# A minibinder against a Psychroflexus sporulation related domain-containing protein

Target sequence: MKFKLLTIVLIGFNFCFSQHKIEGEKLKLTEDLLNLKAELVKSYQLKSTYRIQLFSGSLDAAQVTENNYMDSELDYKGFIHYEAPNYKFWVGNFKTRLEADRAYLEIREFFPNALVFRPGR

Starting binder: SDIEELLKEMGFEEADDILNDVLYMAKLQKEGKDIEEDKKRFREYYAGFDYKEKKEGVRKVVKEKGLKVPEEFIEKLESFFEKLGKLTDLVLNN

Modelled complex:
């Protein structure tokens, strides 16, 4: 009993110390990477964010999609975007693909044809 | 510019996408959220990205294309790929 309790406490202490070291290392690498990126891309323009397209087609059908989207009560901002000859309904403005993917999983429950993409220039 | 050509040849846009996704996952980990599906999708999206190969390839591309890039910039780009690999490993495996 007493020996097993001491072993459990020692294992718990080593786990906490290890997790603190890992979090510190992640923080240091994050700071270094952000500083390196800032120096590397002073004159290099990186690409736009990700959006989710719910529809592409006629204006009337895009407006139906917009109305259905407003009824869904999803929290992502949506709007109609014209790209000749089509009207598109886009939602969200995501800096990362994984963030867009999480939103997509939520949105596709209501809009199965949703598509994650990165708009052009 | 030769710097822009080097960044393009090294796939820096994809490396920046990787950094953004890794930082997003690290944020979710700190919040105590389950990120196993995020890790799975990350591995699928970036399966072909070899951080060591990228680091070692910087000087090869500069030489092969005759690019005029400051030594300091080359060292920073190599360090970026190395550190990106380390951070990615920590996030995916802890």
């Amino acid at each position: 009993m007493k020996f097993k309790l001491l072993t459990i406490v020692l294992i718990g202490f080593n786990f906490c110390f290890s997790q603190h070291k890992i979090e510190g290392e992640k923080l240091k690498l994050t700071e270094d990477l952000l500083n390196l990126k800032a120096e590397l891309v002073k004159s290099y323009q990186l690409k736009s964010t990700y959006r989710i397209q719910l529809f592409s087609g006629s204006l009337d059908a895009a407006q139906v999609t917009e109305n259905n989207y407003m009824d869904s009560e999803l929290d992502y901002k949506g709007f109609i975007h014209y790209e000749a000859p089509n009207y598109k309904f886009w939602v969200g403005n995501f800096k990362t693909r994984l963030e867009a993917d999480r939103a997509y999983l939520e949105i596709r429950e209501f809009f199965p044809n949703a598509l994650v993409f990165r708009p052009g220039r | 510019s030769d710097i822009e050509e080097l960044l393009k040849e090294m796939g820096f846009e994809e490396a920046d996408d990787i950094l953004n996704d890794v930082l997003y996952m690290a944020k979710l980990q700190k919040e105590g959220k389950d990120i196993e599906e995020d890790k799975k999708r990350f591995r699928e999206y970036y399966a072909g990205f070899d951080y060591k190969e990228k680091k070692e390839g910087v000087r090869k591309v500069v030489k092969e294309k005759g690019l005029k890039v400051p030594e300091e910039f080359i060292e920073k780009l190599e360090s970026f790929f190395e550190k990106l690999g380390k951070l990615t490993d920590l996030v995916l495996n802890n």

All structures and effects on binding here are a prediction model's estimates, not measurements.

## The contacts with the target's Leu40 and Leu98

The first mutant combines F12V, Y45K and K76R. Binder Phe12 rests on target Leu40 and Val41, Tyr45 lies against Arg97 and Leu98 and hydrogen-bonds to Asp101, and Lys76 pairs with Glu39. Given these mutations, the model would expect weaker binding than for the template (the best design so far, replaced only when beaten). Arg76 keeps the salt bridge, but Val12 loses contact, and Lys45 brings positive charge near target Arg97, a plausible liability.

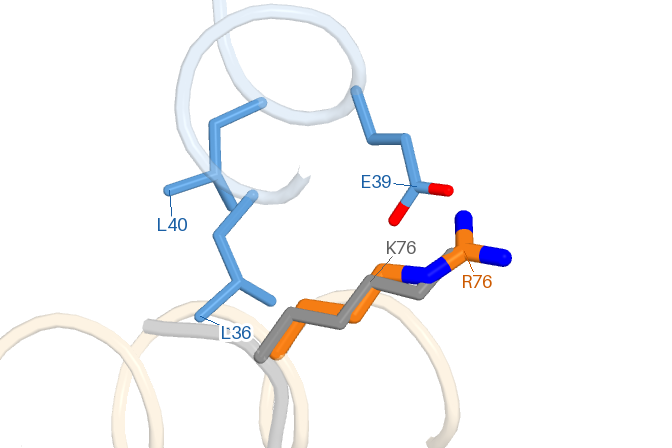
K76R beside target Leu36, Glu39 and Leu40, with the old side chain gray, the new one orange and target residues blue. Here and below, any dashes link polar atoms that lie close in one sampled model; a bond that most other predictions lack is treated as absent in the text.

Next come L19I, Y24D and F80Q. Binder Leu19 touches target Leu33, Tyr24 covers Leu98, Glu99 and Arg102, and Phe80 sits among Leu33, Leu36, Lys37 and Leu40. Basically, the trio pushes predicted binding sharply downward. Ile19 leaves Leu33, Asp24 nears the like-charged Glu99, and Gln80 puts a polar amide among leucines; any could contribute.

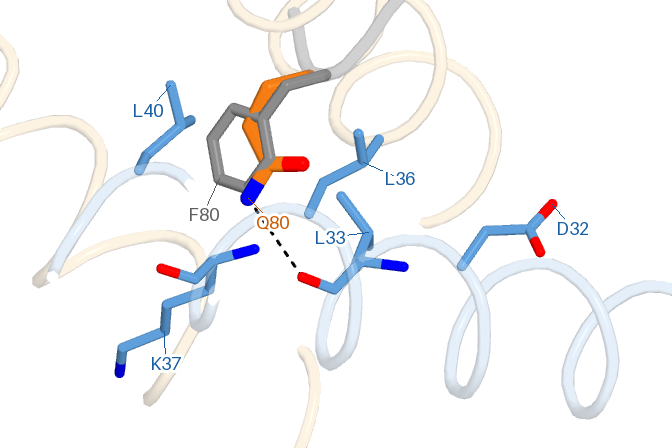
F80Q with target Leu33, Leu36, Lys37 and Leu40.

D16N alters a binder aspartate that forms a salt bridge with target Lys37 and touches Leu46. Modelled engagement of the target stays about level. Asn16 hydrogen-bonds to the same lysine, so the charge appears dispensable.

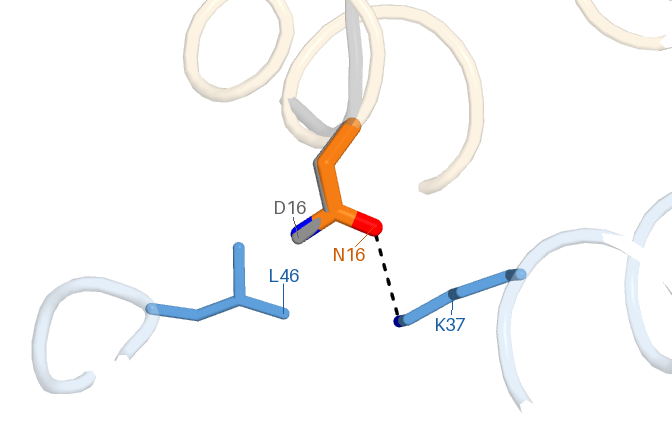
D16N with target Lys37 and Leu46.

E13Q, Y24F and M25K change binder residues touching target Lys47, the Leu98–Arg102 patch and Leu98, respectively. This mutant seems, in prediction, to bind about as strongly as the template. Phe24 keeps the ring contacts without a hydroxyl, Gln13 hydrogen-bonds to the Lys47 backbone, and Lys25 only grazes Leu98.

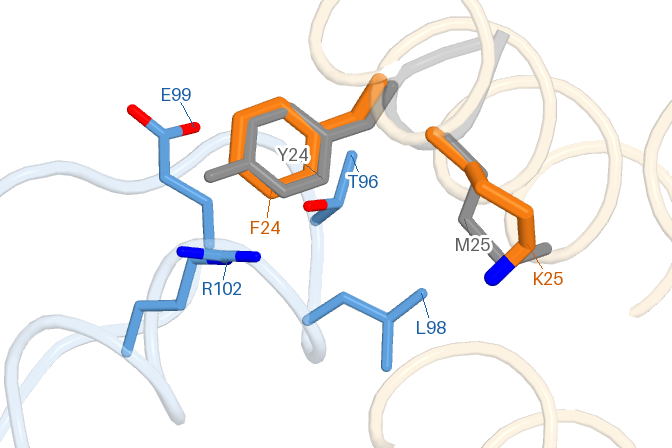
Y24F and M25K near target Thr96, Leu98, Glu99 and Arg102.

## Along the target helix from Leu33 to Val41

K76A removes the binder lysine that lies on target Leu36 and pairs with Glu39. Given this mutation, the model would expect essentially unaltered binding. Ala76 makes little contact, so the salt bridge probably contributes little.

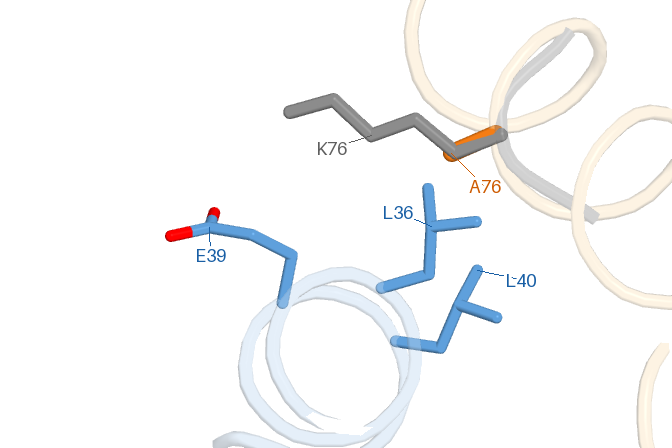
K76A with target Leu36, Glu39 and Leu40.

F73V, F80V and L84R replace the binder's Phe73 on target Leu40, Phe80 in its leucine patch, and Leu84, which brushes Leu33. Together they push predicted binding far downward. Arg84 reaches Leu33, but Val73 loses contact and Val80 retains only Leu36. The valines are probably too short to cover this hydrophobic surface.

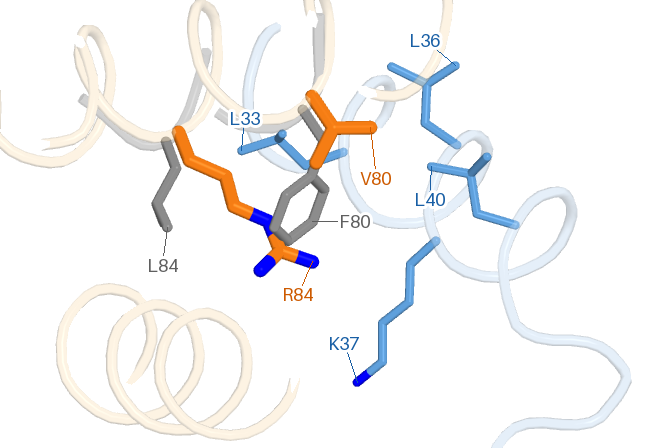
F80V and L84R with target Leu33, Leu36, Lys37 and Leu40.

F12L, D16W and F42W change the binder's contacts with target Leu40 and Val41, with Lys37 and Leu46, and with Leu98, respectively. Modelled engagement wanes. Leu12 loses contact, Trp42 stays on Leu98, and Trp16 spreads from Lys37 to Leu46 without a polar bond. The broader coverage may not repay the lost pairing with the lysine.

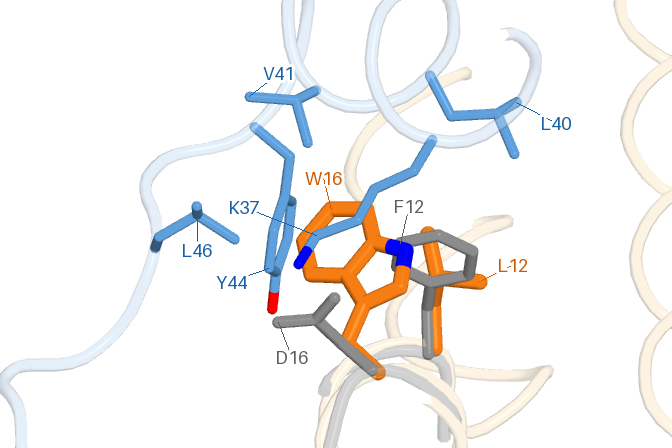
D16W and F12L with target Lys37, Leu40, Val41, Tyr44 and Leu46.

D16M, F42Y and K76E replace the binder's partners for target Lys37, Leu98 and Glu39. This mutant seems, by the model, to bind less strongly than the template. Met16 cannot hydrogen-bond well to Lys37, Tyr42 drifts off Leu98, and Glu76 faces Glu39. Since alanine is tolerated at 76, any cost there is more likely repulsion than the missing salt bridge.

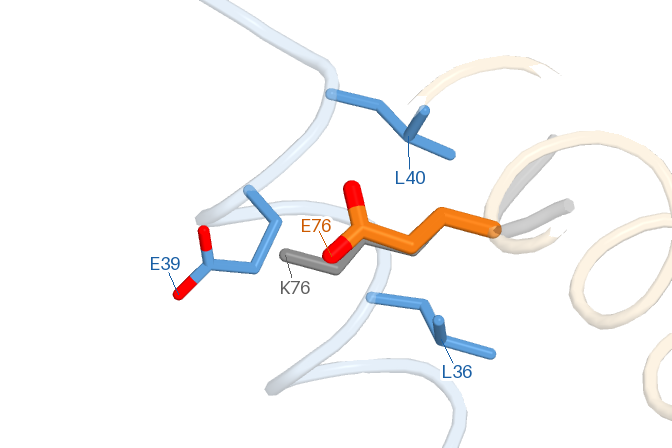
K76E with target Leu36, Glu39 and Leu40.

## Around the target's Lys26 and Tyr44

In I3E, K8E and Q29K, binder Ile3 and Lys8 have no steady target contact, while Gln29 hydrogen-bonds to target Lys26. Given these mutations, the model would expect improved binding, and the mutant becomes the template. Glu8 grazes target Tyr44, binder Lys76 gains Leu40, and Lys29 sits near the like-charged Lys26. These contacts do not readily explain the gain.

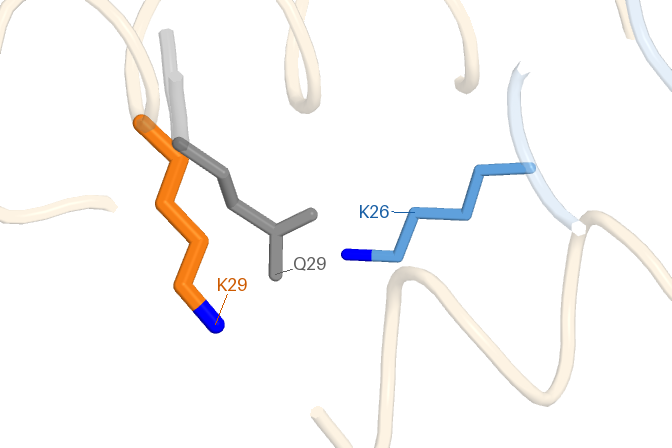
Q29K beside target Lys26.

F12I alone replaces the binder ring on target Leu40 and Val41. It moves predicted binding upward and is carried forward. Ile12 settles against target Tyr44, and binder Glu13 gains a hydrogen bond to the Lys47 backbone. The old ring contacts thus appear expendable; isoleucine may help by reaching Tyr44, which valine and leucine did not in their mutants.

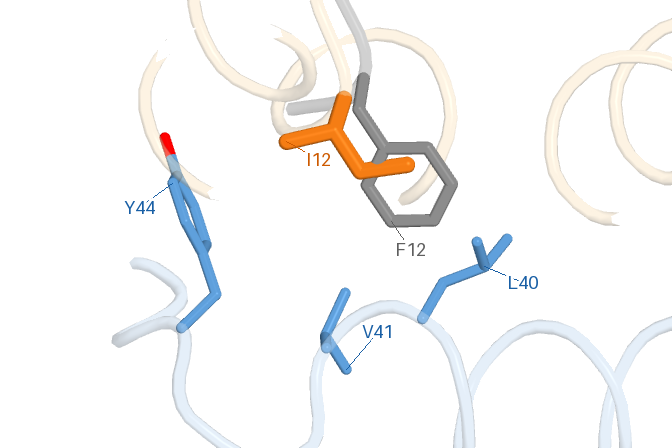
F12I with target Leu40, Val41 and Tyr44.

## The target's loops and the Leu98 patch

N20E changes a binder asparagine resting on target Thr96. Computed engagement persists roughly unchanged. Glu20 adds salt bridges to target Lys37 and Lys95, perhaps repaying only the cost of shedding water.

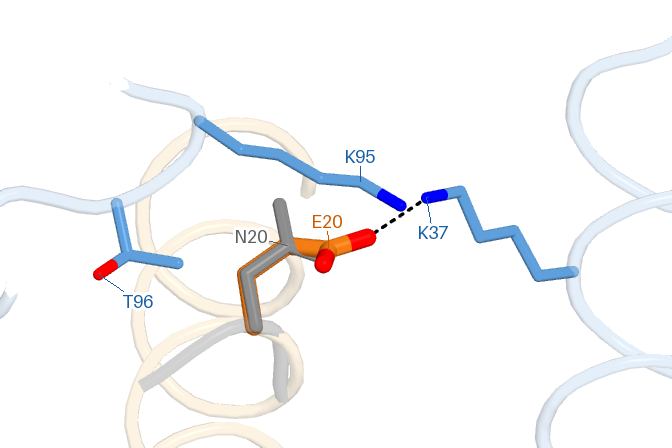
N20E with target Lys37, Lys95 and Thr96.

E13Q, L19T and Y24A alter binder contacts with the target's Tyr44–Lys47 loop, Leu33 and the Leu98–Arg102 patch, respectively. The mutant appears to match the template in predicted binding. Gln13 keeps the backbone hydrogen bond, while Thr19 and Ala24 largely lose contact. Neither larger side chain looks essential, though binder Leu28 and Asp38 may compensate by moving onto Leu98.

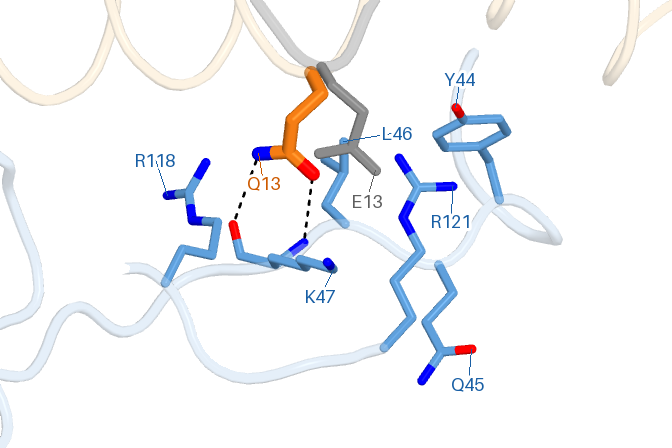
E13Q with the target's Tyr44–Lys47 loop, Arg118 and Arg121.

G11R, Y24R and Y45R replace binder Gly11, which has no steady contact, and both tyrosines on target Leu98. Given these mutations, the model would expect diminished binding. No new arginine holds a contact, and binder Asp21 loses target Thr96 and Leu98. With Ala24 tolerated, the likelier causes are losing Tyr45 or adding positive charge near target Arg97 and Arg102.

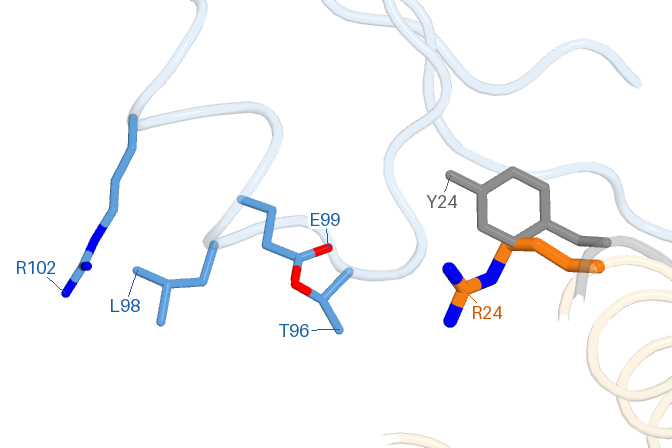
Y24R with target Thr96, Leu98, Glu99 and Arg102.

E13G, D16N and V69I change binder Glu13 on the target's Tyr44–Lys47 loop, Asp16 on Lys37 and Leu46, and Val69, which has no steady contact. They push predicted binding upward, giving a new template. Gly13 only brushes Leu46, Asn16 hydrogen-bonds to Lys37, Ile69 stays clear, and binder Glu8 gains a hydrogen bond to Tyr44. D16N alone was neutral earlier, and the source of this gain is unresolved.

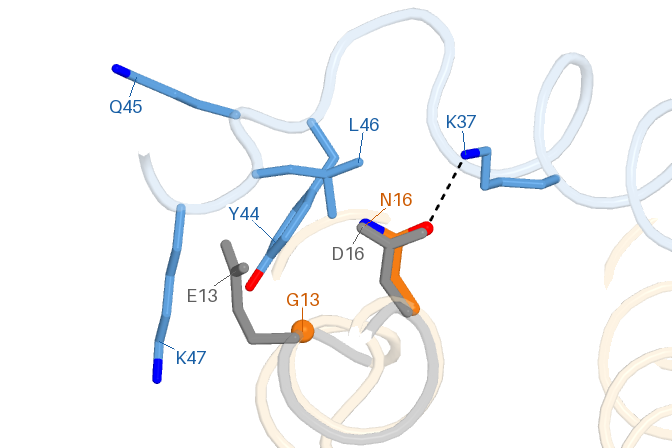
E13G and D16N with target Lys37 and the Tyr44–Lys47 loop.

## From the target's Glu25 across to Arg118

L19K, I35K and L90A replace binder Leu19 on target Leu33, Ile35 at the edge of Arg102, and Leu90 on Glu25 and Lys26. Modelled engagement falls steeply. Lys19 and Ala90 lose contact, Lys35 crowds the like-charged Arg102, and hydrogen bonds to target Lys37 and Arg102 disappear. Because Thr19 was tolerated without touching Leu33, the added charges or the loss of Leu90 are more plausible causes.

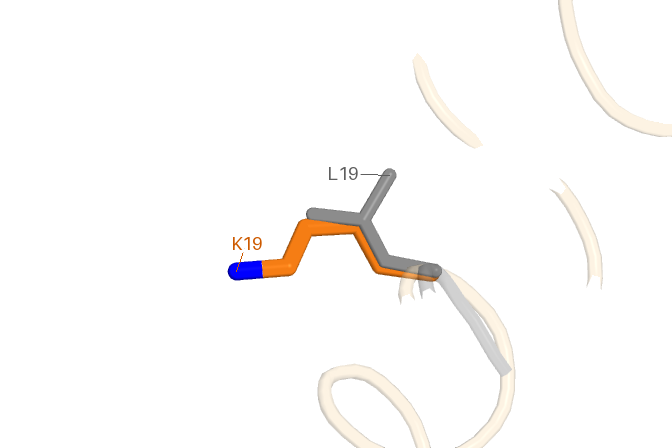
L19K, with the old binder laid onto the new pose and no target residue close enough to draw.

G13E, L77E and K83V affect binder Gly13 near target Leu46, Leu77 on Leu40, and Lys83, which lies along Leu29, Leu33 and Leu36 and pairs with Asp32. The mutant seems, in the model, to bind more weakly than the template. Glu13 finds target Arg118 and Arg121, but Glu77 puts a charge against Leu40 and Val83 gives up Asp32 and Leu36, which may outweigh that.

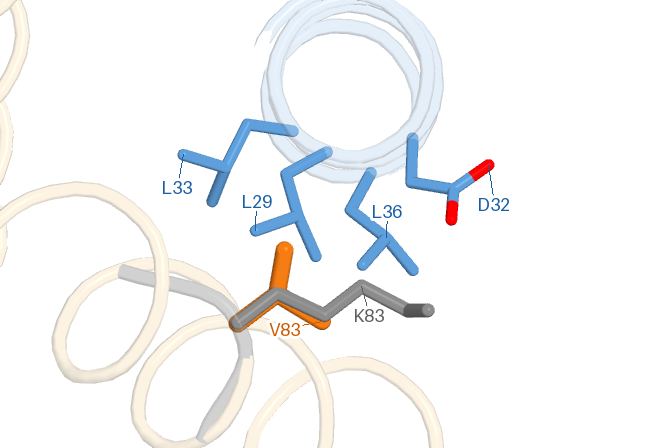
K83V with target Leu29, Asp32, Leu33 and Leu36.

D17Q replaces the binder aspartate paired with target Arg118. Given this single mutation, the model would expect greatly diminished binding. Gln17 hydrogen-bonds to target Tyr50 and Arg118, but a longer, neutral side chain apparently cannot stand in for the salt bridge.

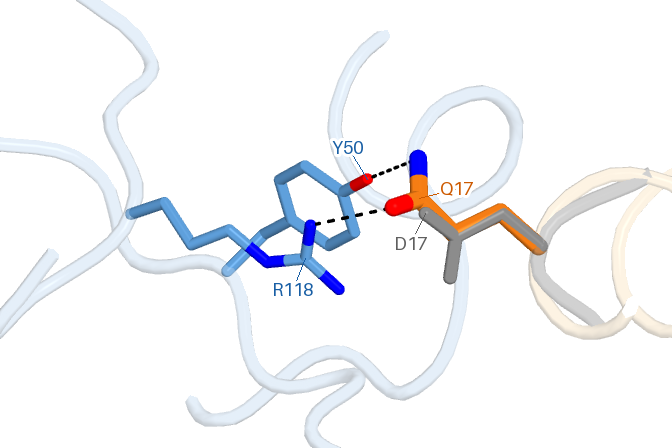
D17Q with target Tyr50 and Arg118.

## The whole interface

The best design carries I3E, K8E, F12I, E13G, D16N, Q29K and V69I. It is predicted to bind far better than the start, with a confidently modelled interface.

Final binder: SDEEELLEEMGIGEANDILNDVLYMAKLKKEGKDIEEDKKRFREYYAGFDYKEKKEGVRKVVKEKGLKIPEEFIEKLESFFEKLGKLTDLVLNN

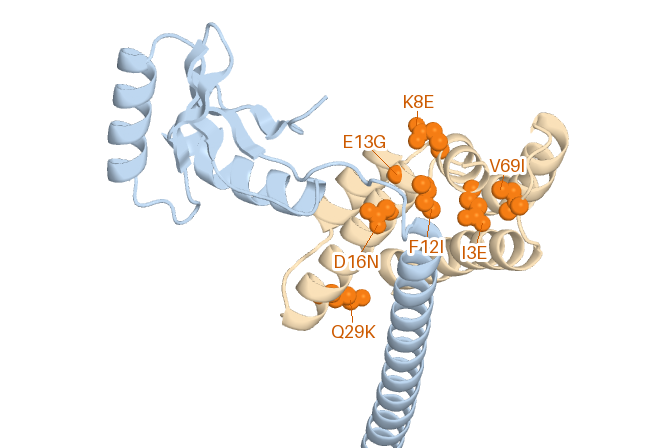
The final complex, with the target pale blue, the binder pale orange and side chains that differ from the start as orange spheres.

The predictions favor aspartate at binder position 17, facing target Arg118, and isoleucine at 12, against Tyr44; single mutations support both. Evidence from combined mutations favors large hydrophobic residues at binder positions 73, 77 and 80 over the target's leucine-rich helix, Tyr45 against Leu98 and Asp101, Lys83 beside Asp32, and Leu90 near Lys26. Binder position 16 suits aspartate or asparagine for bonding to target Lys37, while 24 and 76 tolerate alanine.

The predictions argue against shrinking or making polar the side chains at binder positions 73, 77 and 80, and against new positive charge near target Arg97 and Arg102. Extra salt bridges are no sure route to stronger predicted binding: the pairing with Arg118 appears to matter greatly, while those with Lys37, Glu39 and Lys95 appear optional.